# Designing a nanobody against a plasmid stabilization protein

The target is a small bacterial plasmid stabilization protein. The site considered here spans its N-terminal tail, the strand that follows, and a neighbouring helical face bearing both hydrophobic and charged side chains.

Target sequence: MLYKIVLTRVAEKEYGYLFKHNRPIFERVKKALHSIALDPYQGKPLKLKLKGKWSYRVGMYRIIYSIDNNILTVFILDIGHRREVYR

Starting nanobody: QVQLQESGGGLVQAGGSLRLSCTYSGQTSSLAIFGWFRQAPGKERETVATIDLDDGKIQYADAVKGRFTISRDNAKDTVYLEMNSLKPEDTAVYYCASLSTYGPVRFDANWGQGTQVTVSS

Structure prediction before any mutation:
Amino acid sequence: MLYKIVLTRVAEKEYGYLFKHNRPIFERVKKALHSIALDPYQGKPLKLKLKGKWSYRVGMYRIIYSIDNNILTVFILDIGHRREVYR
Amino acid sequence: QVQLQESGGGLVQAGGSLRLSCTYSGQTSSLAIFGWFRQAPGKERETVATIDLDDGKIQYADAVKGRFTISRDNAKDTVYLEMNSLKPEDTAVYYCASLSTYGPVRFDANWGQGTQVTVSS
């Protein structure tokens, strides 16, 4: 199924920042948004306080989103750098 | 807004071939993906083949690999699905769809109305 993508204000800000300041990562995130639109269930389902939301990894970044099957829409909630894992 | 119109469906014997066409019009400068999808009676709509217009990457469902070919003719504003070695299980309504960007915050899905393909044994 092909889903509509809607960026929230938080995600739009991060997406715009990448466009202006890190075009290689921006292009990878854009391609990831295309992949999510084609199959949002390929991501990782989240749990605990983020239950019902999904994550899609793009290098050191992640895309956090929710899926609304009633309106065939994916809401992109956040695009953020993964927290450093103690390196 | 993008408008999509499929054509080329019909009745064909098993082992036969068809070529589907999808013409697109409207605000086409924002197109990001084209795809062919199909829905058999009583089943969910499934992906058949896609083109990502940013890098030209093509993907096929496993069930159609080696038998179907997606292609695009930019001069004619048309995407094709060449279907060879057709099987009864390929019987479905085939849909053309596109993903288009609208401003910084929205990617819209646009769908054609579908064309029937029936493969008899």

Residues are numbered sequentially along each chain, without an antibody numbering scheme. All structures and binding outcomes here are computational estimates, and none has been measured.

At the start, the nanobody's CDR1 rests on target H34 and L38, while CDR2 aspartates pair with target K30 and K31. CDR3 makes backbone hydrogen bonds to target I5 and L7, and the framework covers target M1 and L2. Each round mutates the parent, the best design so far. Mutations always refer to the nanobody.

## The CDR loops and the helical face

Round 1 combines A32T, I33L and V105P, and predicted affinity rises. In CDR1, T32 adds a hydroxyl that alanine lacked and hydrogen-bonds to target K30 and H34. L33 covers target H34 and L38, as isoleucine did. In CDR3, P105 keeps the backbone bond to target L7, while packing against target E12 passes to the neighbouring P104. New polar bonds and a stiffer loop could both help, but their effects cannot be separated. This variant becomes the parent.

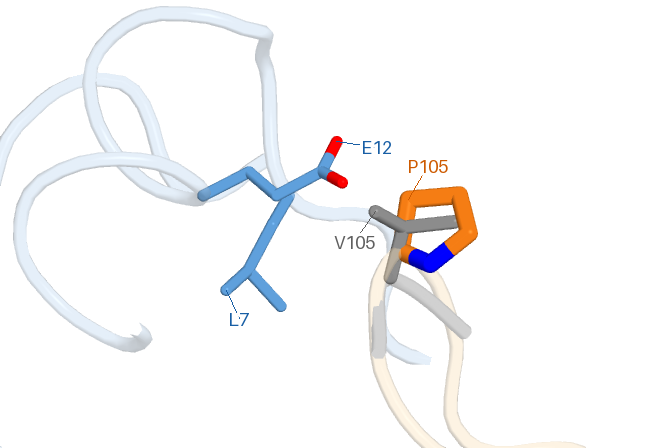
V105P beside target L7 and E12, with the old side chain in gray, the new one in orange and target residues in blue. Each close-up shows one of several predicted models, with close polar atoms joined by dashes; the text counts only contacts that most of the models share.

Round 2 introduces F34L, S98G and T101L, which together are predicted to be advantageous. CDR1 position 34 has no lasting target contact in either form, and CDR3 position 98 only grazes target L2. L101 just reaches target Y15 and K30, where threonine made no stable contact, while the nanobody's T32 trades its bond to target K30 for packing. These small shifts do not clearly explain the gain. All three mutations are carried forward.

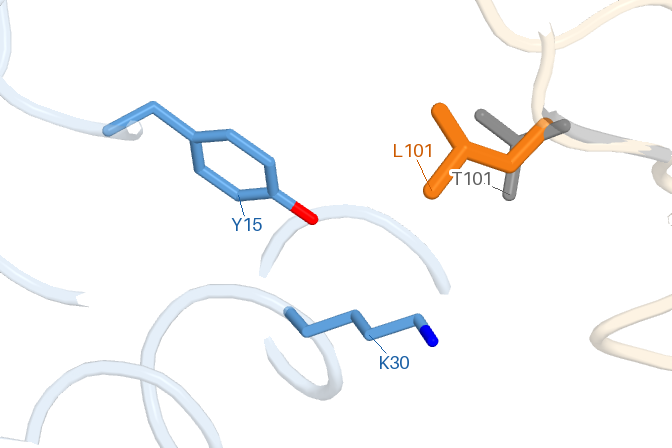
T101L near target Y15 and K30.

With D54S, G98K and F107L in round 3, predicted affinity falls sharply. The variant cannot be placed reliably on the target, so only the parent's contacts offer clues. Serine cannot reproduce the salt bridge from D54 to target K30, lysine adds bulk and charge near target L2, and leucine replaces a ring that packed on target I5 and L33. Any of these could matter, and the parent stays.

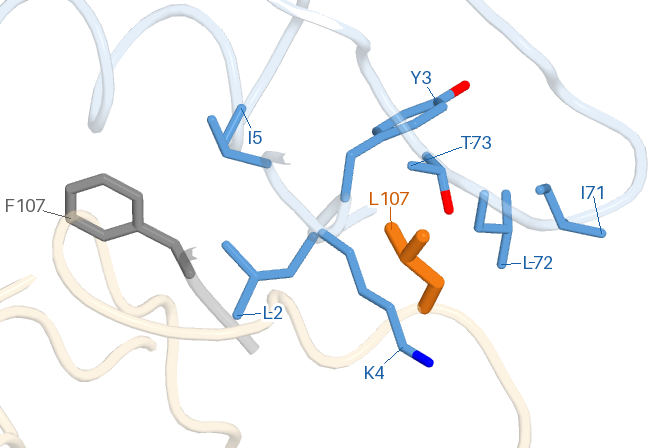
F107L, with the variant laid onto the parent's pose, shown with target L2, Y3, K4, I5, I71, L72 and T73.

Round 4 tests T32A and L33A, a pair predicted to be severely damaging. No dependable binding arrangement emerges. The alanines remove both the hydroxyl that bonded to target H34 and the side chain covering target H34 and L38. Because the starting design docks with A32, the loss of bulk at position 33 is the likelier cause, though it is not tested alone.

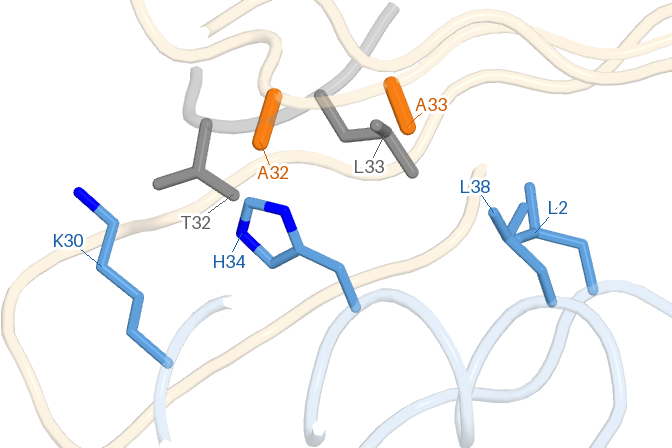
L33A and T32A with target L2, K30, H34 and L38.

## CDR3 along the target's strand

In round 5, T50S, D52E and P105I bring a large fall in predicted affinity. In CDR2, S50 still packs on target L38, and the longer E52 keeps the hydrogen bond to target H34 but loses the salt bridge to target K31, which D54 picks up. I105 makes a backbone bond to target L7 and still touches E12, but no longer packs on L7. With so much preserved, the contacts explain little of the drop.

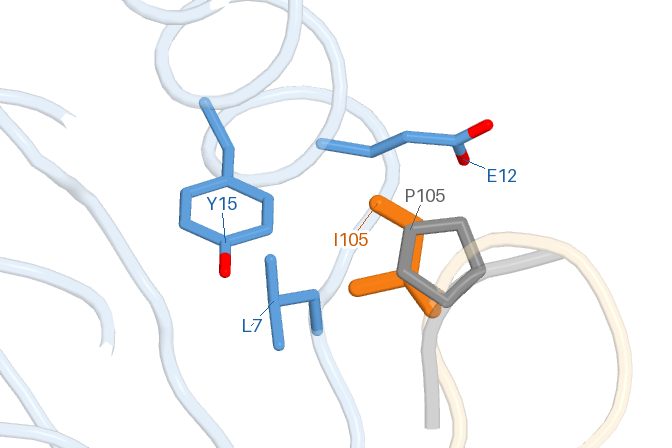
P105I beside target L7, E12 and Y15.

T50V, P105L and F107L, in round 6, are also predicted to be strongly damaging. V50 retains the contact with target L38, and L105 behaves much like the isoleucine before it. L107 holds on to target I5 but loses the contact with target L33. A side chain smaller than phenylalanine may leave the space between strand and helix underfilled, and replacing proline may loosen the loop.

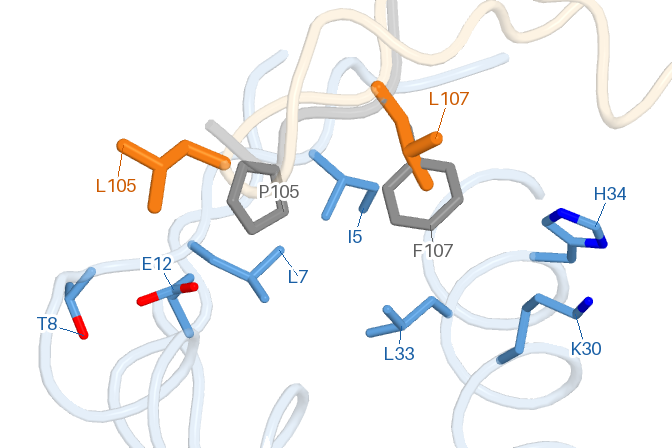
F107L and P105L with target I5, L7, T8, E12, K30, L33 and H34.

Round 7 pairs R106T with A109P, and predicted affinity rises. Position 106 only brushes the target's strand with either residue, although threonine removes a positive charge from the vicinity of target K4. A109 touched only target L2, whereas P109 spreads across L2, Y3 and K4. Elsewhere, framework T47 bonds to the backbone of target M1, and L101 gains a backbone hydrogen bond to target Y15 and packs on K30, as L99 loosens its hold on target L2 and A37. Proline may both add surface and help set the loop's path. The pair joins the parent.

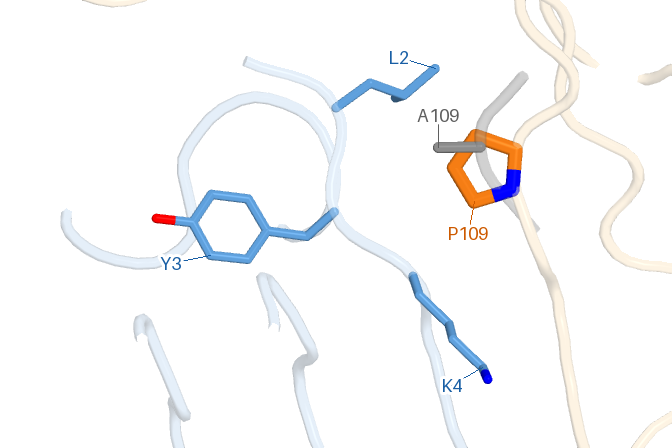
A109P against target L2, Y3 and K4.

Predicted affinity falls steeply in round 8, with P104K, T106Y and P109M. P104 packed on target E12 and Y15, but lysine barely reaches E12 despite its opposite charge. Y106 finds no steady partner, and the unchanged P105 loses its hold on target L7. M109 keeps the contacts with target L2, Y3 and K4, so the trouble may lie around positions 104 to 106, or in the lost rigidity of the prolines.

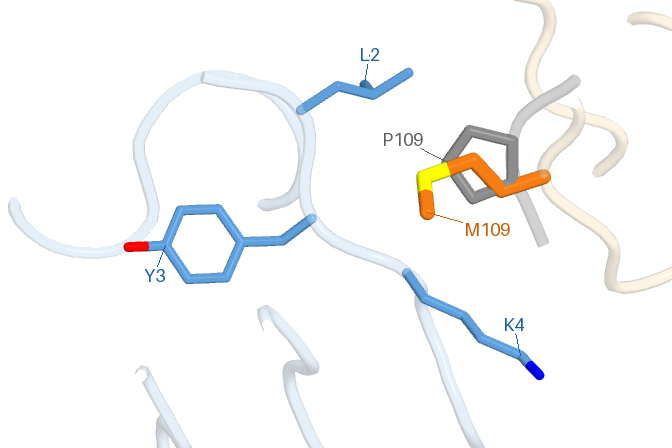
P109M against target L2, Y3 and K4.

## Around target K30 and H34

Round 9 makes T32I, D52E and L99A, and the predicted damage is severe. The complex is too uncertain to interpret. In the parent, T32 and D52 both hydrogen-bond to target H34, and D52 also pairs with target K31. Isoleucine has no hydroxyl to offer, glutamate moves the charge outward, and alanine shortens a side chain that lightly touched target L2, H34 and A37.

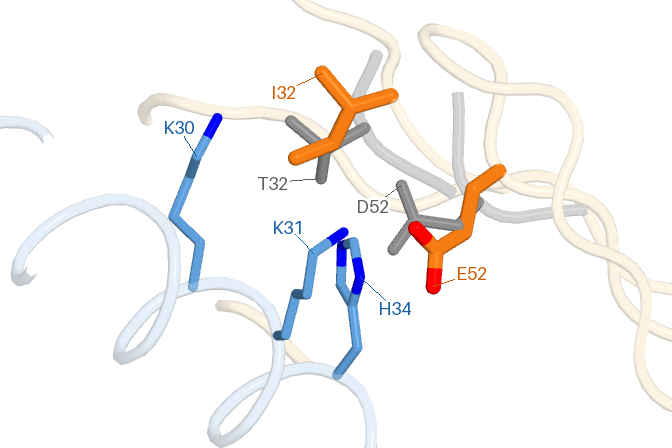
T32I and D52E, with the variant laid onto the parent's pose, near target K30, K31 and H34.

L33E, T50I and F107W follow in round 10, and predicted affinity falls heavily. Again no credible docking is found. Glutamate puts a charge where leucine covered target H34 and L38, isoleucine adds bulk beside L38, and tryptophan may be too large for the space F107 fills among target I5, L7 and Y15.

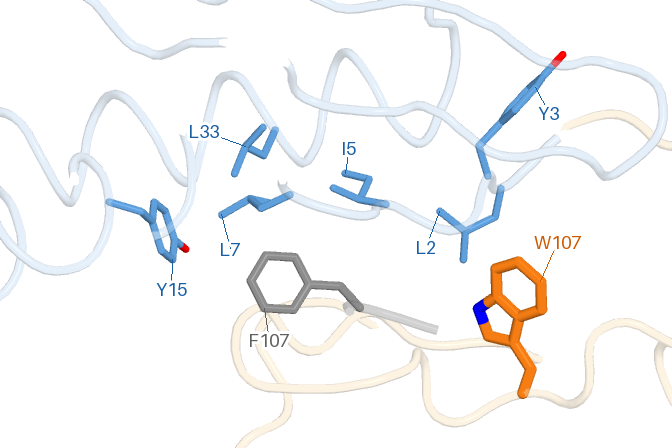
F107W, with the variant laid onto the parent's pose, among target L2, Y3, I5, L7, Y15 and L33.

The round 11 mutations, A97S, L101R and Y102E, are predicted to be highly damaging. Position 97 grazes target L2 either way. L101 had packed on target K30, L33 and H34, while Y102 packed on target F26 and K30 and hydrogen-bonded to K30. Neither charged replacement keeps a steady contact, and a new salt bridge from D108 to target K4 does not compensate. This patch appears to favor nonpolar surface, even beside a lysine.

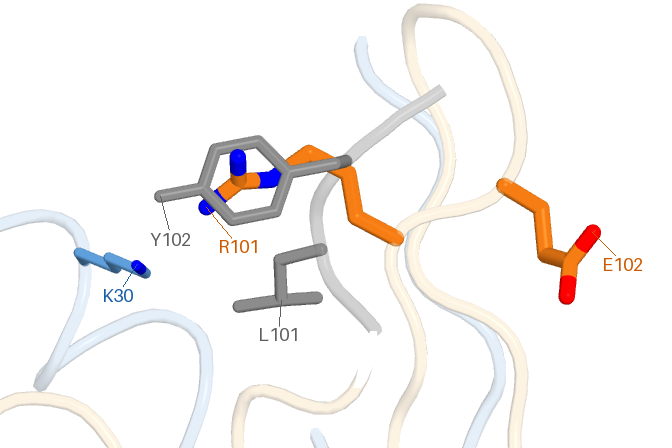
L101R and Y102E near target K30, with the parent laid onto the new pose.

Round 12 tries D52Y, L101Y and P109A, and predicted affinity falls. Y52 lies against target K31 and H34 without the aspartate's salt bridge or hydrogen bond. Y101 merely skims target Y15, A109 retreats to target L2 alone, and the unchanged Y102 loses its packing on target F26 and its bond to K30. The loss is plausibly shared among these sites.

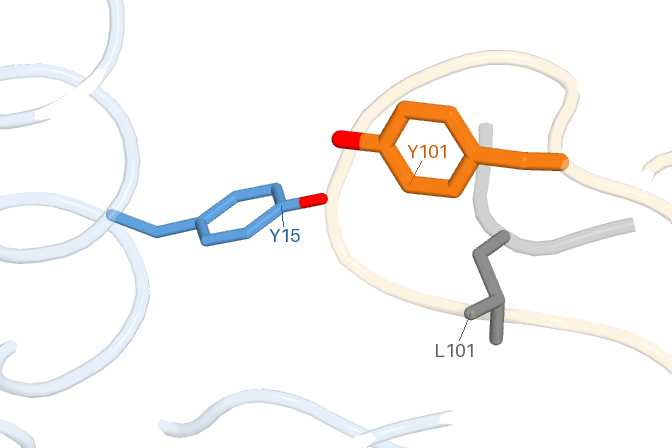
L101Y near target Y15, with the parent laid onto the new pose.

## The flanks of the interface

T50N and T106V, in round 13, are predicted to be tolerated, leaving affinity essentially unchanged. N50 touches target L38 more lightly than threonine did, while V106 packs on target V6, which threonine only brushed. Either both positions allow some latitude or the small changes cancel. Without a gain, the parent is retained.

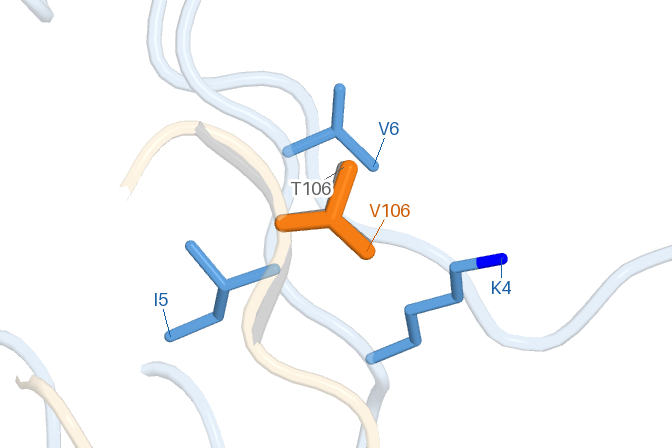
T106V beside target K4, I5 and V6.

Round 14 brings L53V, D54G and P104R, a set predicted to be damaging. Position 53 stays clear of the target. Glycine ends the repulsion between D54 and target E27, but also gives up the salt bridge to target K30. R104 hardly touches target E12 and loses proline's packing on Y15, and the backbone bond from L101 to target Y15 disappears. As in round 8, a positive charge near E12 seems a poor exchange for proline.

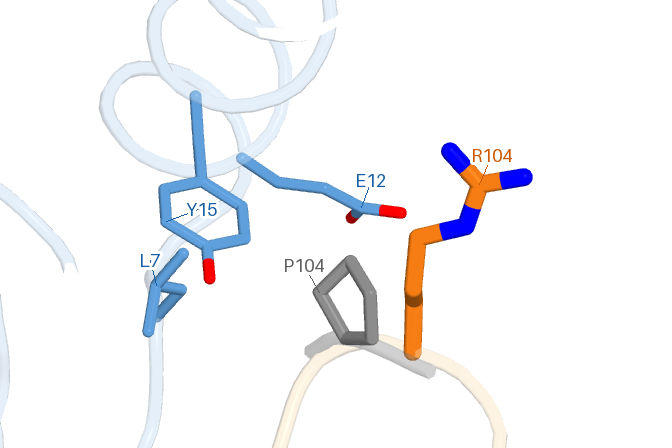
P104R near target L7, E12 and Y15.

## Position 101 and its neighbours

In round 15, L33V, L99W and L101F lower predicted affinity greatly. The binding geometry is left unresolved. Valine offers less reach over target H34 and L38, while the rings at 99 and 101 may crowd the helix around target H34, which the parent meets with leucines.

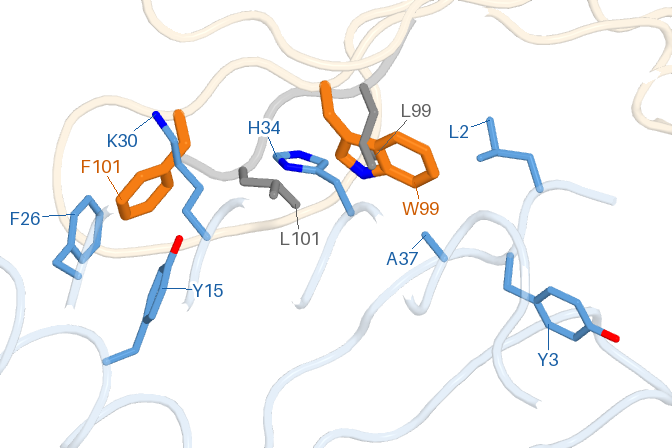
L101F and L99W with target L2, Y3, Y15, F26, K30, H34 and A37.

Round 16 combines L101D, P104R and P109A, with a large predicted loss of affinity. D101 forms a salt bridge to target K30 but gives up leucine's packing and the backbone bond to target Y15. R104 does pack on target E12 and Y15 this time, while A109 loses target Y3 and K4. The new ion pair apparently cannot repay the lost packing and loop rigidity.

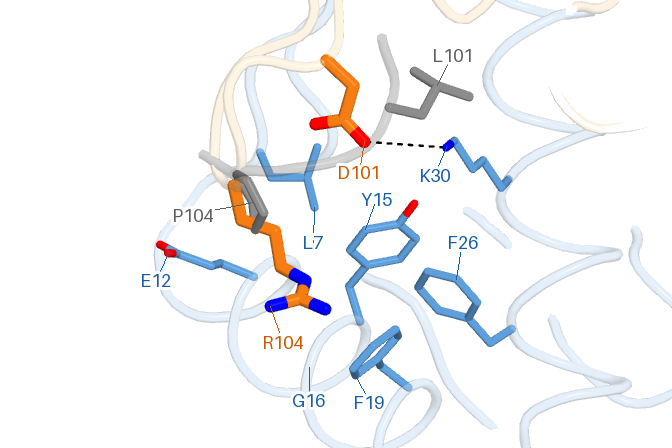
L101D and P104R with target L7, E12, Y15, G16, F19, F26 and K30.

L33I, L101W and F107M, in round 17, are predicted to be very damaging. I33 keeps the contacts with target H34 and L38, but the other side chains roughly exchange partners. W101 turns toward target L7 and Y15, and M107 moves toward target L33 and H34 while keeping its hold on I5. Y102 loses target F26 and K30, which suggests that hydrophobic residues of another shape disturb the loop's fit.

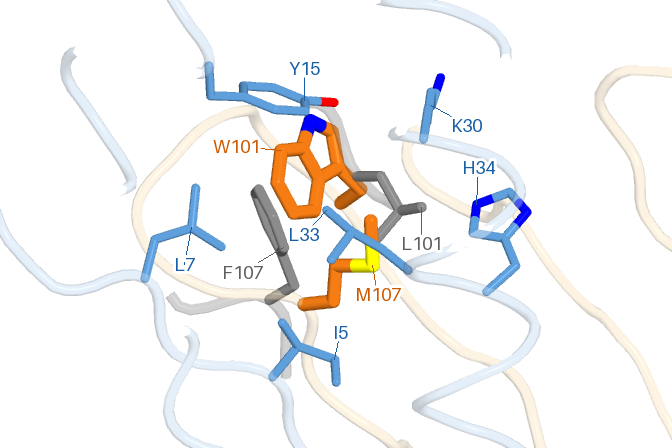
F107M and L101W among target I5, L7, Y15, K30, L33 and H34.

Round 18 tests L99A and L101I, and predicted affinity falls sharply. No trustworthy model of the complex results. Alanine shortens a side chain that lightly met target L2, H34 and A37. Isoleucine branches closer to the backbone than leucine and may fit poorly against target K30, L33 and H34. L99A also appeared in round 9, so it remains an equal suspect.

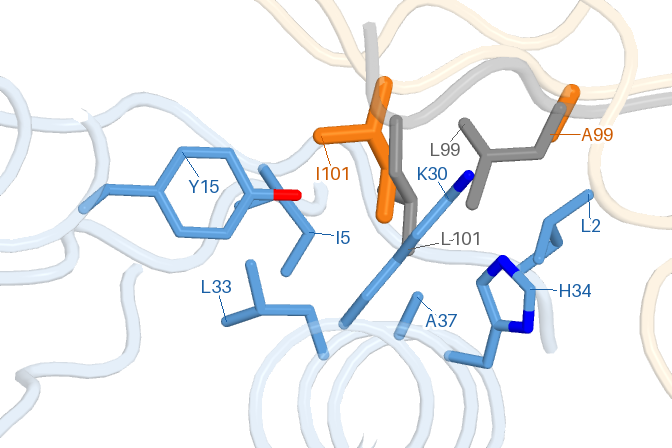
L101I and L99A with target L2, I5, Y15, K30, L33, H34 and A37.

## What the target wants from a binder

The best design is the parent from round 7, carrying A32T, I33L, F34L, S98G, T101L, V105P, R106T and A109P. Its interface is modelled with confidence, and its predicted affinity is far above that of the starting nanobody.

Final sequence: QVQLQESGGGLVQAGGSLRLSCTYSGQTSSLTLLGWFRQAPGKERETVATIDLDDGKIQYADAVKGRFTISRDNAKDTVYLEMNSLKPEDTAVYYCAGLSLYGPPTFDPNWGQGTQVTVSS

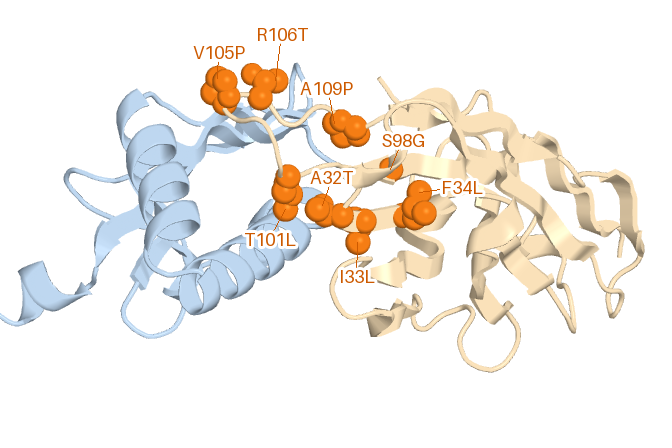
The final complex, with the target in pale blue, the nanobody in pale orange and side chains that differ from the start as orange spheres.

Because mutations came in groups, preferences at single positions are inferences. The predictions favor a CDR3 that bonds to the backbone of target I5 and L7 and fills the adjacent surface with closely fitting side chains. These are leucine at 101 against target K30, L33 and H34, tyrosine at 102 against F26 and K30, and phenylalanine at 107 against I5, L7 and Y15. Prolines at 104, 105 and 109 provide packing and probably hold the loop in shape.

On the helix, the predictions favor a leucine-sized hydrophobic residue at 33 over target H34 and L38, threonine at 32 to bond with H34, and aspartates at 52, 54 and 55 facing target K30 and K31. Framework residues cover target M1 and L2, while positions 50 and 106 appear to accept some modest substitutions.

The predictions disfavor shrinking position 33, replacing L99 or F107, putting charges or rings at 101, and giving up the CDR3 prolines or CDR2 aspartates. In these models, variants that gain a salt bridge while losing well-fitted packing fare worse than their parent.